Editing a minibinder against a group II intron maturase domain protein

Target sequence: MNIWRNTKVEISEISKLFNAKLRGWIVYYGKYSKRSLRNTLLLIDRKLVKWLGKKHKIGYRKAVAKLKTIRQANPELFYHWKVGYS

Starting binder sequence: MSEEEIEITEEEVEEYEELARNWEIFLEDLQKMGPKGPEKKIFEKAFKMLEKIERLLERFRENGDSEDRFDEIVDALAELLMLLIDLFPEARKQ

In silico complex, binder last:
């Protein structure tokens, strides 16, 4: 499902769709390479930033700040934030 | 297109090139699983997506300054990530 096109939902709906997949994928890829896993998880956060920018019609820097605020307020919202990747 | 204050750095391009190489190696290792691993057609799709990503990265280096092309690379990597996540039974939910 291409959820990155749907800006009508809240970010919590994106986390519901992703968290189980993220957990399974991190278990498999974490055995392979921590560096590769970290870089991949940063990609997810870049997609979230871009999605926030589209949803709220704000620039990249403001979207980065918004994601940081969301993560600080709810560090368990996405599974990869809980395991220290962000 | 409203990202004019964000310059794409050489270091970021290098990170994504390294990621593509690491995913290629990972896919090659998964192929060694044989019948226990994912189906051959899924590997073919994944490798085609990697080829697209590598071509986009090469064109980005040739031009050097297109945010739209960098966004295209990120989108292609995210699509490949979704494919890789769906390959594993633990990652799929019904």
């Amino acid at each position: 499902m291409n959820i990155w096109r749907n800006t009508k939902v809240e970010i919590s709906e994106i986390s519901k769709l992703f968290n189980a997949k993220l957990r399974g994928w991190i278990v498999y890829y974490g055995k392979y390479s921590k560096r590769s896993l970290r870089n991949t998880l940063l990609l997810i956060d870049r997609k979230l930033v871009k999605w926030l920018g589209k949803k709220h019609k704000i620039g990249y820097r403001k979207a980065v700040a918004k994601l940081k605020t969301i993560r600080q307020a709810n560090p368990e919202l996405f599974y990869h934030w809980k395991v220290g990747y962000s | 297109m409203s990202e004019e204050e964000i310059e794409i750095t050489e270091e970021e391009v290098e990170e994504y090139e390294e990621l593509a190489r690491n995913w290629e190696i990972f896919l090659e290792d998964l192929q060694k699983m044989g019948p226990k691993g994912p189906e051959k057609k899924i590997f073919e799709k994944a490798f085609k997506m990697l080829e697209k990503i590598e071509r986009l990265l090469e064109r980005f280096r040739e031009n050097g300054d297109s945010e739209d092309r960098f966004d295209e690379i990120v989108d292609a990597l995210a699509e490949l990530l979704m494919l890789l996540i769906d390959l594993f039974p633990e990652a799929r939910k019904q």

The target is a bacterial group II intron maturase-specific domain-containing protein, possibly just one domain of it. Its mostly helical site has an aromatic and aliphatic patch (Phe18, Trp25, Tyr28, Tyr29, Leu43) bordered by basic residues. The 94-residue binder covers this patch with Trp23 and Phe26 from helix 1 and Leu77, Leu81, Met82, Ile85 and Phe88 from helix 3. Binder Glu5 and Asp86 form salt bridges with target Arg61 and Lys21, respectively.

All structures and binding effects here are computed, and confirming them would take experiments. Each step edits the template, meaning the best design so far, and is compared with it.

Step 1. Introducing E18A/N22A/A78R/E90R lowers predicted affinity. In the template, binder Glu18 and Asn22 have no steady partners, Ala78 grazes target Leu43 and Lys47, and Glu90 rests on target Tyr28. The variant cannot be placed reliably. Added positive charge may suit this basic site poorly, but no single edit can be blamed.

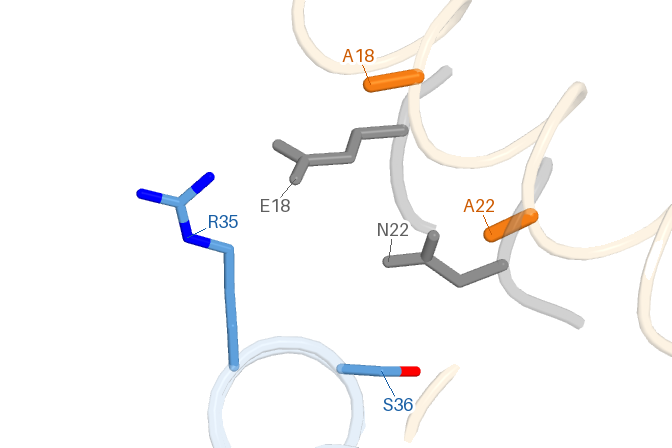
N22A and E18A laid onto the template's pose near target Arg35 and Ser36, with old side chains gray, new ones orange and target residues blue. In every panel, a dashed line is a polar contact in that particular model; the text follows the consensus of the predictions, so the two can differ.

Step 2. Think of L77R as a downgrade to predicted binding. Binder Leu77, on helix 3, lies against target Leu43, and with arginine there no dependable pose emerges. A likely cause is the cost of putting a charge into a hydrophobic contact.

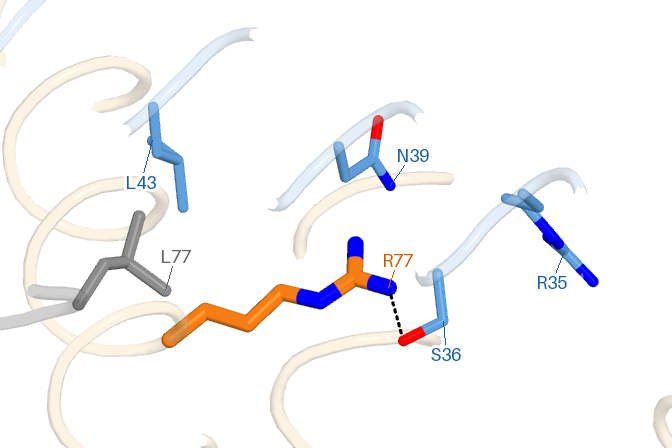
L77R with target Arg35, Ser36, Asn39 and Leu43.

Step 3. For this binder, L84F is predicted to be binding-neutral. The helix 3 leucine brushes target Trp25 and Tyr29, while phenylalanine brushes only Trp25. The pose shifts and binder Phe70 meets target Arg46, without net benefit, so Leu84 stays.

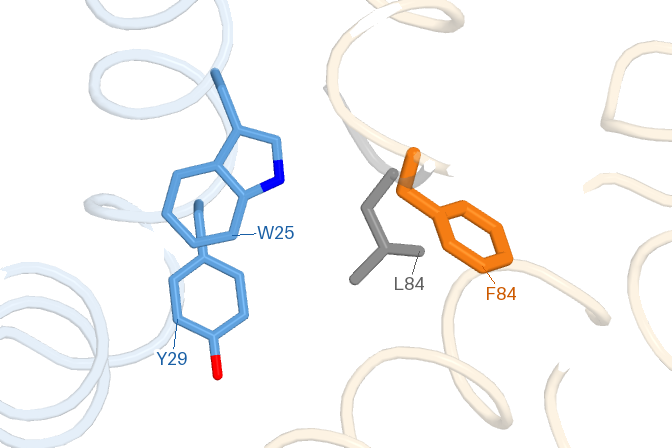
L84F beside target Trp25 and Tyr29.

Step 4. After E5D/L81Y/I85V, computed affinity is about the same. Shortening binder loop residue 5 loses the salt bridge to target Arg61. In a shifted pose, binder Tyr81 keeps target Trp25 and Thr40 and adds Ile44, while Val85 retains target Lys21 and Trp25. Gains and losses may cancel, and the template is unchanged.

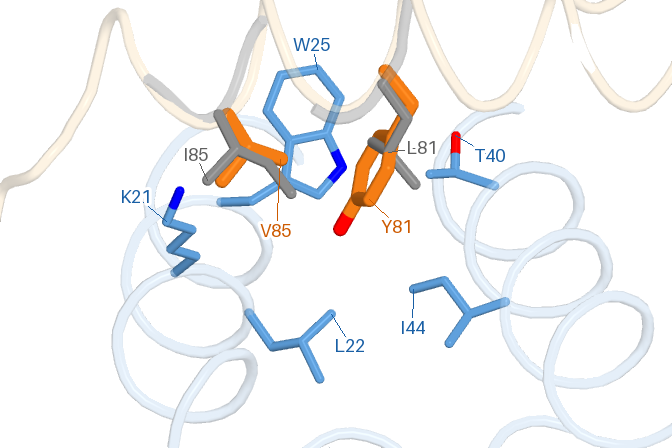
L81Y and I85V among target Lys21, Leu22, Trp25, Thr40 and Ile44.

Step 5. Introducing F26V leaves predicted affinity essentially unchanged. Valine on helix 1 keeps the contact with target Tyr29 and adds Tyr32 as the pose shifts, and binder Asn22 gains a hydrogen bond to target Ser36. The ring seems dispensable here, but the edit is not kept.

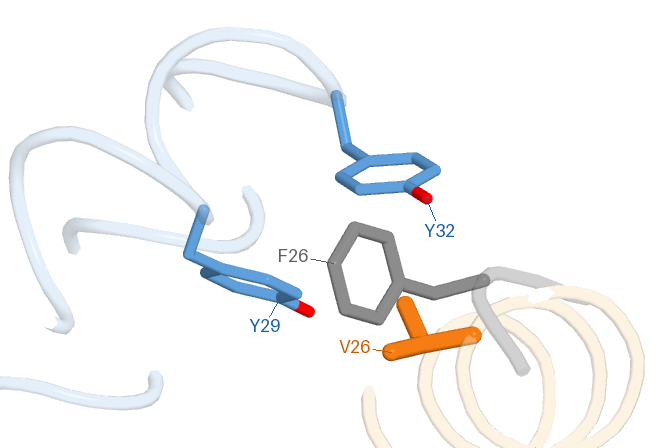
F26V beside target Tyr29 and Tyr32.

Step 6. Think of L77F as a neutral edit for modelled binding. Phenylalanine sits against target Leu43 just as leucine does. Together with step 2, this suggests that the position tolerates bulk better than positive charge. The template keeps Leu77.

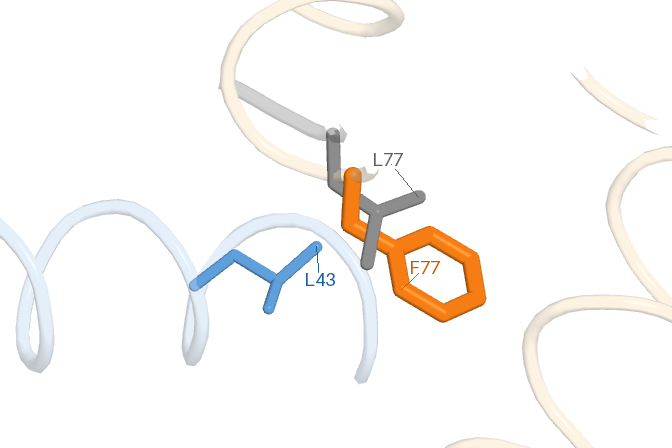
L77F next to target Leu43.

Step 7. For this binder, K93L makes no clear difference to predicted binding. Although the pose shifts, neither side chain at this end of helix 3 holds a lasting target contact, which probably explains the indifference. Lys93 stays.

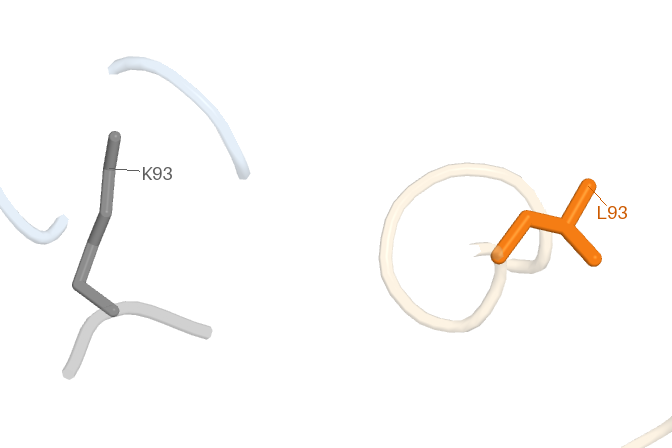
K93L, with the old binder laid onto the new pose and no target residue close enough to draw.

Step 8. After Y16S, expected affinity is lower. Binder Tyr16, on helix 1, both lies against target Arg46 and hydrogen-bonds to it. Serine is presumably too short to do the same, though the variant's placement is too uncertain to check.

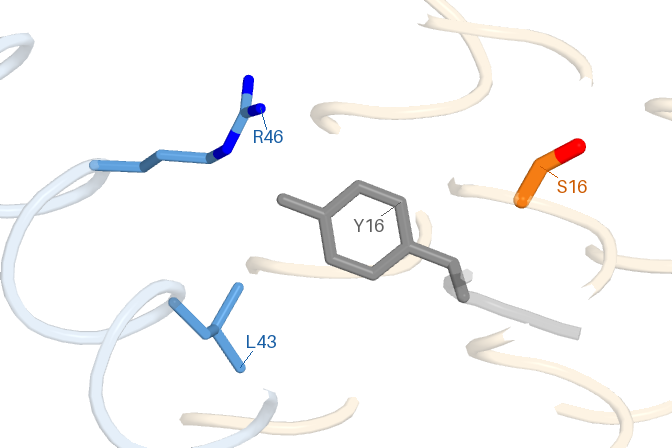
Y16S laid onto the template's pose near target Leu43 and Arg46.

Step 9. Introducing I6A/E39L/L77I/F88H decreases computed affinity. In the template's loops, Ile6 skims target Arg61 and Glu39 has no steady partner. On helix 3, Leu77 contacts target Leu43, and Phe88 contacts target Tyr28 and Tyr29. The variant has no trustworthy pose, and the effects of its edits cannot be separated.

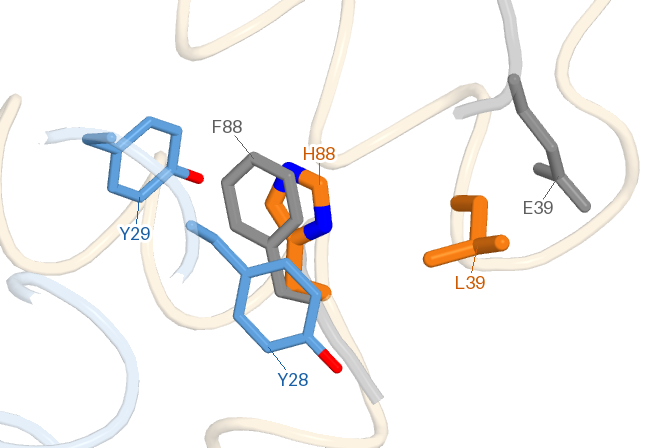
F88H and E39L, with target Tyr28 and Tyr29.

Step 10. Think of A78E as an upgrade to predicted binding. Where alanine on helix 3 hardly reaches the target, glutamate lies against target Leu43 and forms salt bridges with Arg46 and Lys50. The pose shifts, bringing binder Trp23, Met82 and Leu84 against target Tyr29, Trp4 and Trp25, respectively. Charge pairing at the basic rim is the likely driver. This variant becomes the template.

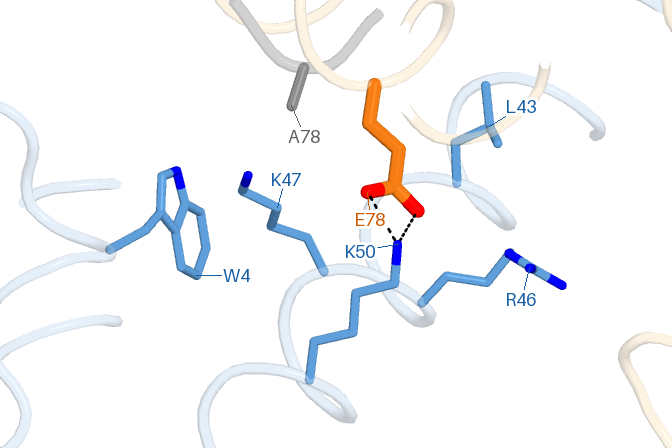
A78E with target Trp4, Leu43, Arg46, Lys47 and Lys50.

Step 11. For this binder, L19M/W23Y/M82I/P89S helps modelled binding. On helix 1, Met19 keeps target Asn39 and trades Ser36 for Leu43. Binder Tyr23 keeps target Tyr29, gives up Leu43 and hydrogen-bonds to Thr40, which tryptophan only rests against. On helix 3, Ile82 keeps target Trp4 and trades Phe18 for Lys47, while Ser89 reaches target Lys21, unlike proline. The hydrogen bond may contribute, but no edit is isolated. All four are carried forward.

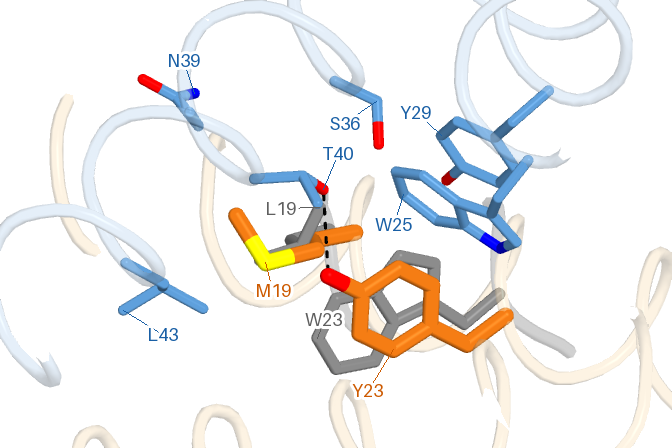
W23Y and L19M with target Trp25, Tyr29, Ser36, Asn39, Thr40 and Leu43.

Step 12. After N22H, predicted affinity is about the same. The helix 1 asparagine only grazes target Tyr29, Ser33 and Ser36, whereas histidine settles against Tyr29 and Ser36 and hydrogen-bonds to the latter. Binder Glu18 loses its hydrogen bond to target Ser33, perhaps offsetting the gain. The template keeps Asn22.

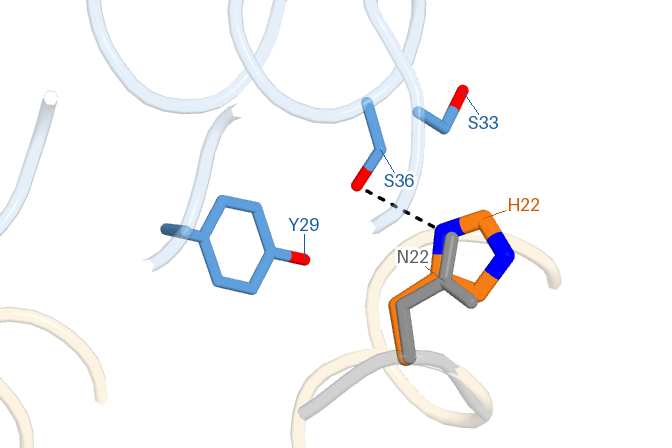
N22H near target Tyr29, Ser33 and Ser36.

Step 13. Introducing N22H/I25D/D29E increases predicted affinity. Along helix 1, His22 hydrogen-bonds to target Tyr29 and touches Tyr32, and Asp25 replaces a nonpolar contact with target Tyr32 by a hydrogen bond. Binder residue 29 leaves target Tyr32 for a hydrogen bond to Tyr28 and a salt bridge with Lys31, plausibly through glutamate's longer reach. Since N22H alone is neutral, the gain seems to need one or both other edits. All three enter the template.

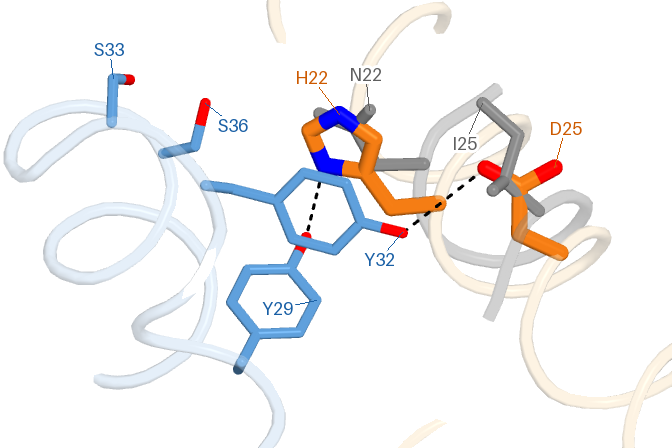
N22H and I25D with target Tyr29, Tyr32, Ser33 and Ser36.

Step 14. Think of E18T/H22F/Y23M/I85H as a large downgrade to computed binding. The helix 1 edits remove the groups that bond to target Arg35, Ser36, Tyr29 and Thr40. Polar histidine also replaces binder Ile85, which nestles among target Phe18, Lys21, Trp25 and Ile44. Either change could be costly, but there is no reliable pose to distinguish them.

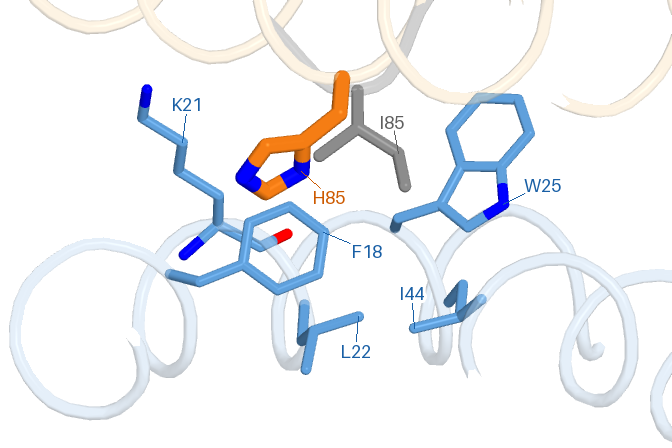
I85H laid onto the template's pose among target Phe18, Lys21, Leu22, Trp25 and Ile44.

Step 15. For this binder, L81R severely hinders predicted binding. Binder Leu81 sits on target Trp25 and Leu43, in the heart of the hydrophobic patch, and the variant finds no convincing placement. Burying a charge there is probably too expensive.

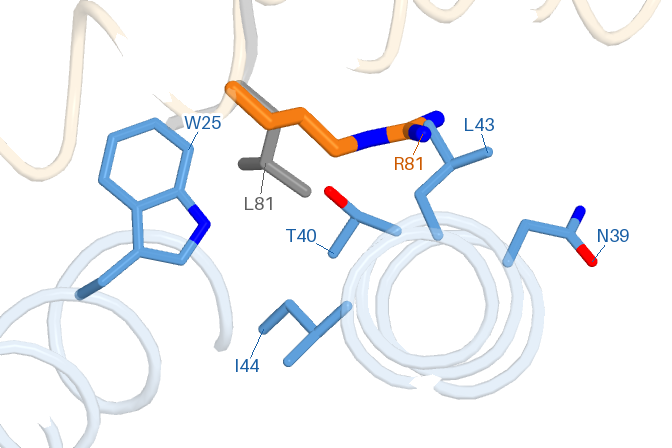
L81R laid onto the template's pose near target Trp25, Asn39, Thr40, Leu43 and Ile44.

Step 16. After Y23L/F26W/L81Y/L84M, modelled affinity is far lower. All four positions contact target Trp25 in the template, and none does in the variant's different pose. Binder Leu23 and Met84 lack steady partners, Trp26 moves to target Ser36, and Tyr81 meets target Ser36, Asn39 and Leu43. Because L81Y is tolerated in step 4, the damage may depend on the combination or the newer template.

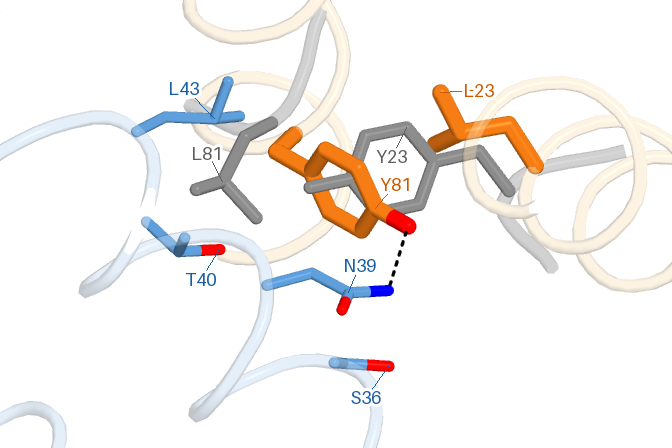
L81Y and Y23L, with the old binder laid onto the new pose, near target Ser36, Asn39, Thr40 and Leu43.

Step 17. Introducing H22E/L81I/F88H sharply decreases expected affinity. In the template, His22 engages target Tyr29 and Tyr32, Leu81 covers target Trp25 and Leu43, and Phe88 lies over target Gly24, Trp25 and Tyr28. Losing the ring at 22 or changing the branching at 81 could spoil the fit, but without a credible pose the cause stays open.

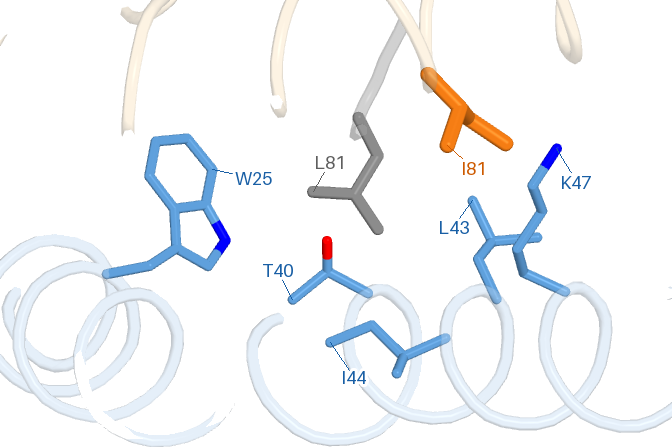
L81I laid onto the template's pose near target Trp25, Thr40, Leu43, Ile44 and Lys47.

Step 18. Think of F88H alone as an upgrade to predicted binding. Histidine covers target Gly24, Trp25 and Tyr28 as phenylalanine does, while the hydrogen bond to target Ser36 passes from binder Glu18 to His22. These contacts do not clearly explain the gain. The edit is kept, and its result suggests that the loss in step 17 involves the accompanying edits.

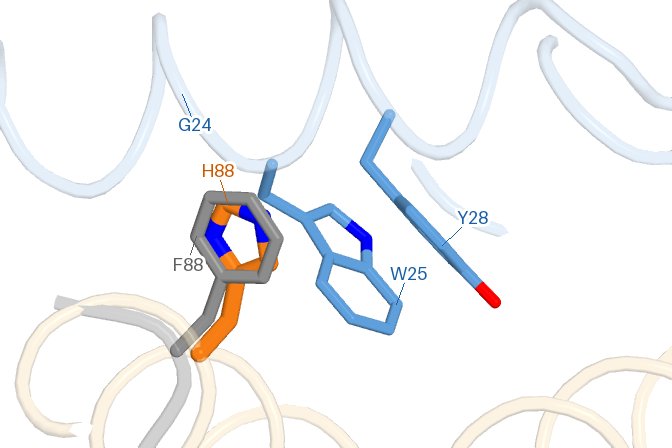
F88H with target Gly24, Trp25 and Tyr28.

The best design is that of step 18, carrying L19M/N22H/W23Y/I25D/D29E/A78E/M82I/F88H/P89S. It is predicted to bind far better than the start, with a confidently modelled interface.

Final binder sequence: MSEEEIEITEEEVEEYEEMARHYEDFLEELQKMGPKGPEKKIFEKAFKMLEKIERLLERFRENGDSEDRFDEIVDALEELLILLIDLHSEARKQ

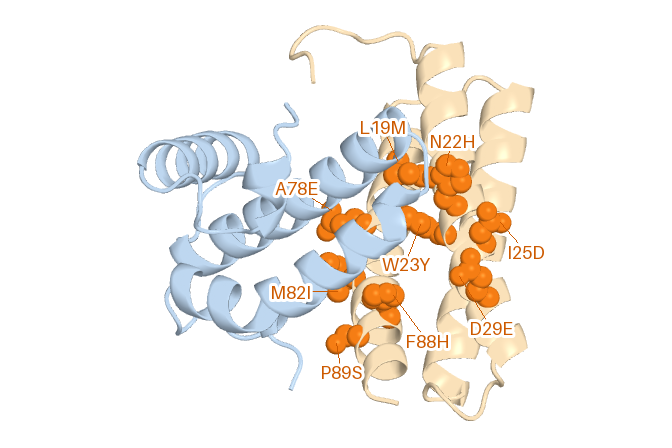
The final complex, with the target pale blue, the binder pale orange and side chains that differ from the start as orange spheres.

The predictions favor a hydrophobic center on binder helix 3, with Leu81, Leu84 and Ile85 around target Trp25, and Ile82 against target Trp4. Around it they favor acidic side chains facing the basic rim: binder Glu78 and Asp75 for target Arg46 and Lys50, Asp86 for target Lys21, Glu29 for target Lys31, and Glu18 for target Arg35. Of these, only Glu78 has its benefit shown by a single edit.

Against the target's aromatic residues, the favored design sets Phe26 and the polar rings of His22, Tyr23 and His88. Binder His22 and Tyr23 also hydrogen-bond to target Ser36 and Thr40, respectively, though their support comes from grouped edits, whereas His88 helps on its own.

The predictions argue against arginine at binder positions 77 and 81, against shrinking Tyr16 to serine, and against replacing several of the residues around target Trp25 and Tyr29 in ways that lose their contacts. Extra hydrophobic bulk alone, as tried at 77 and 84, brings no expected gain.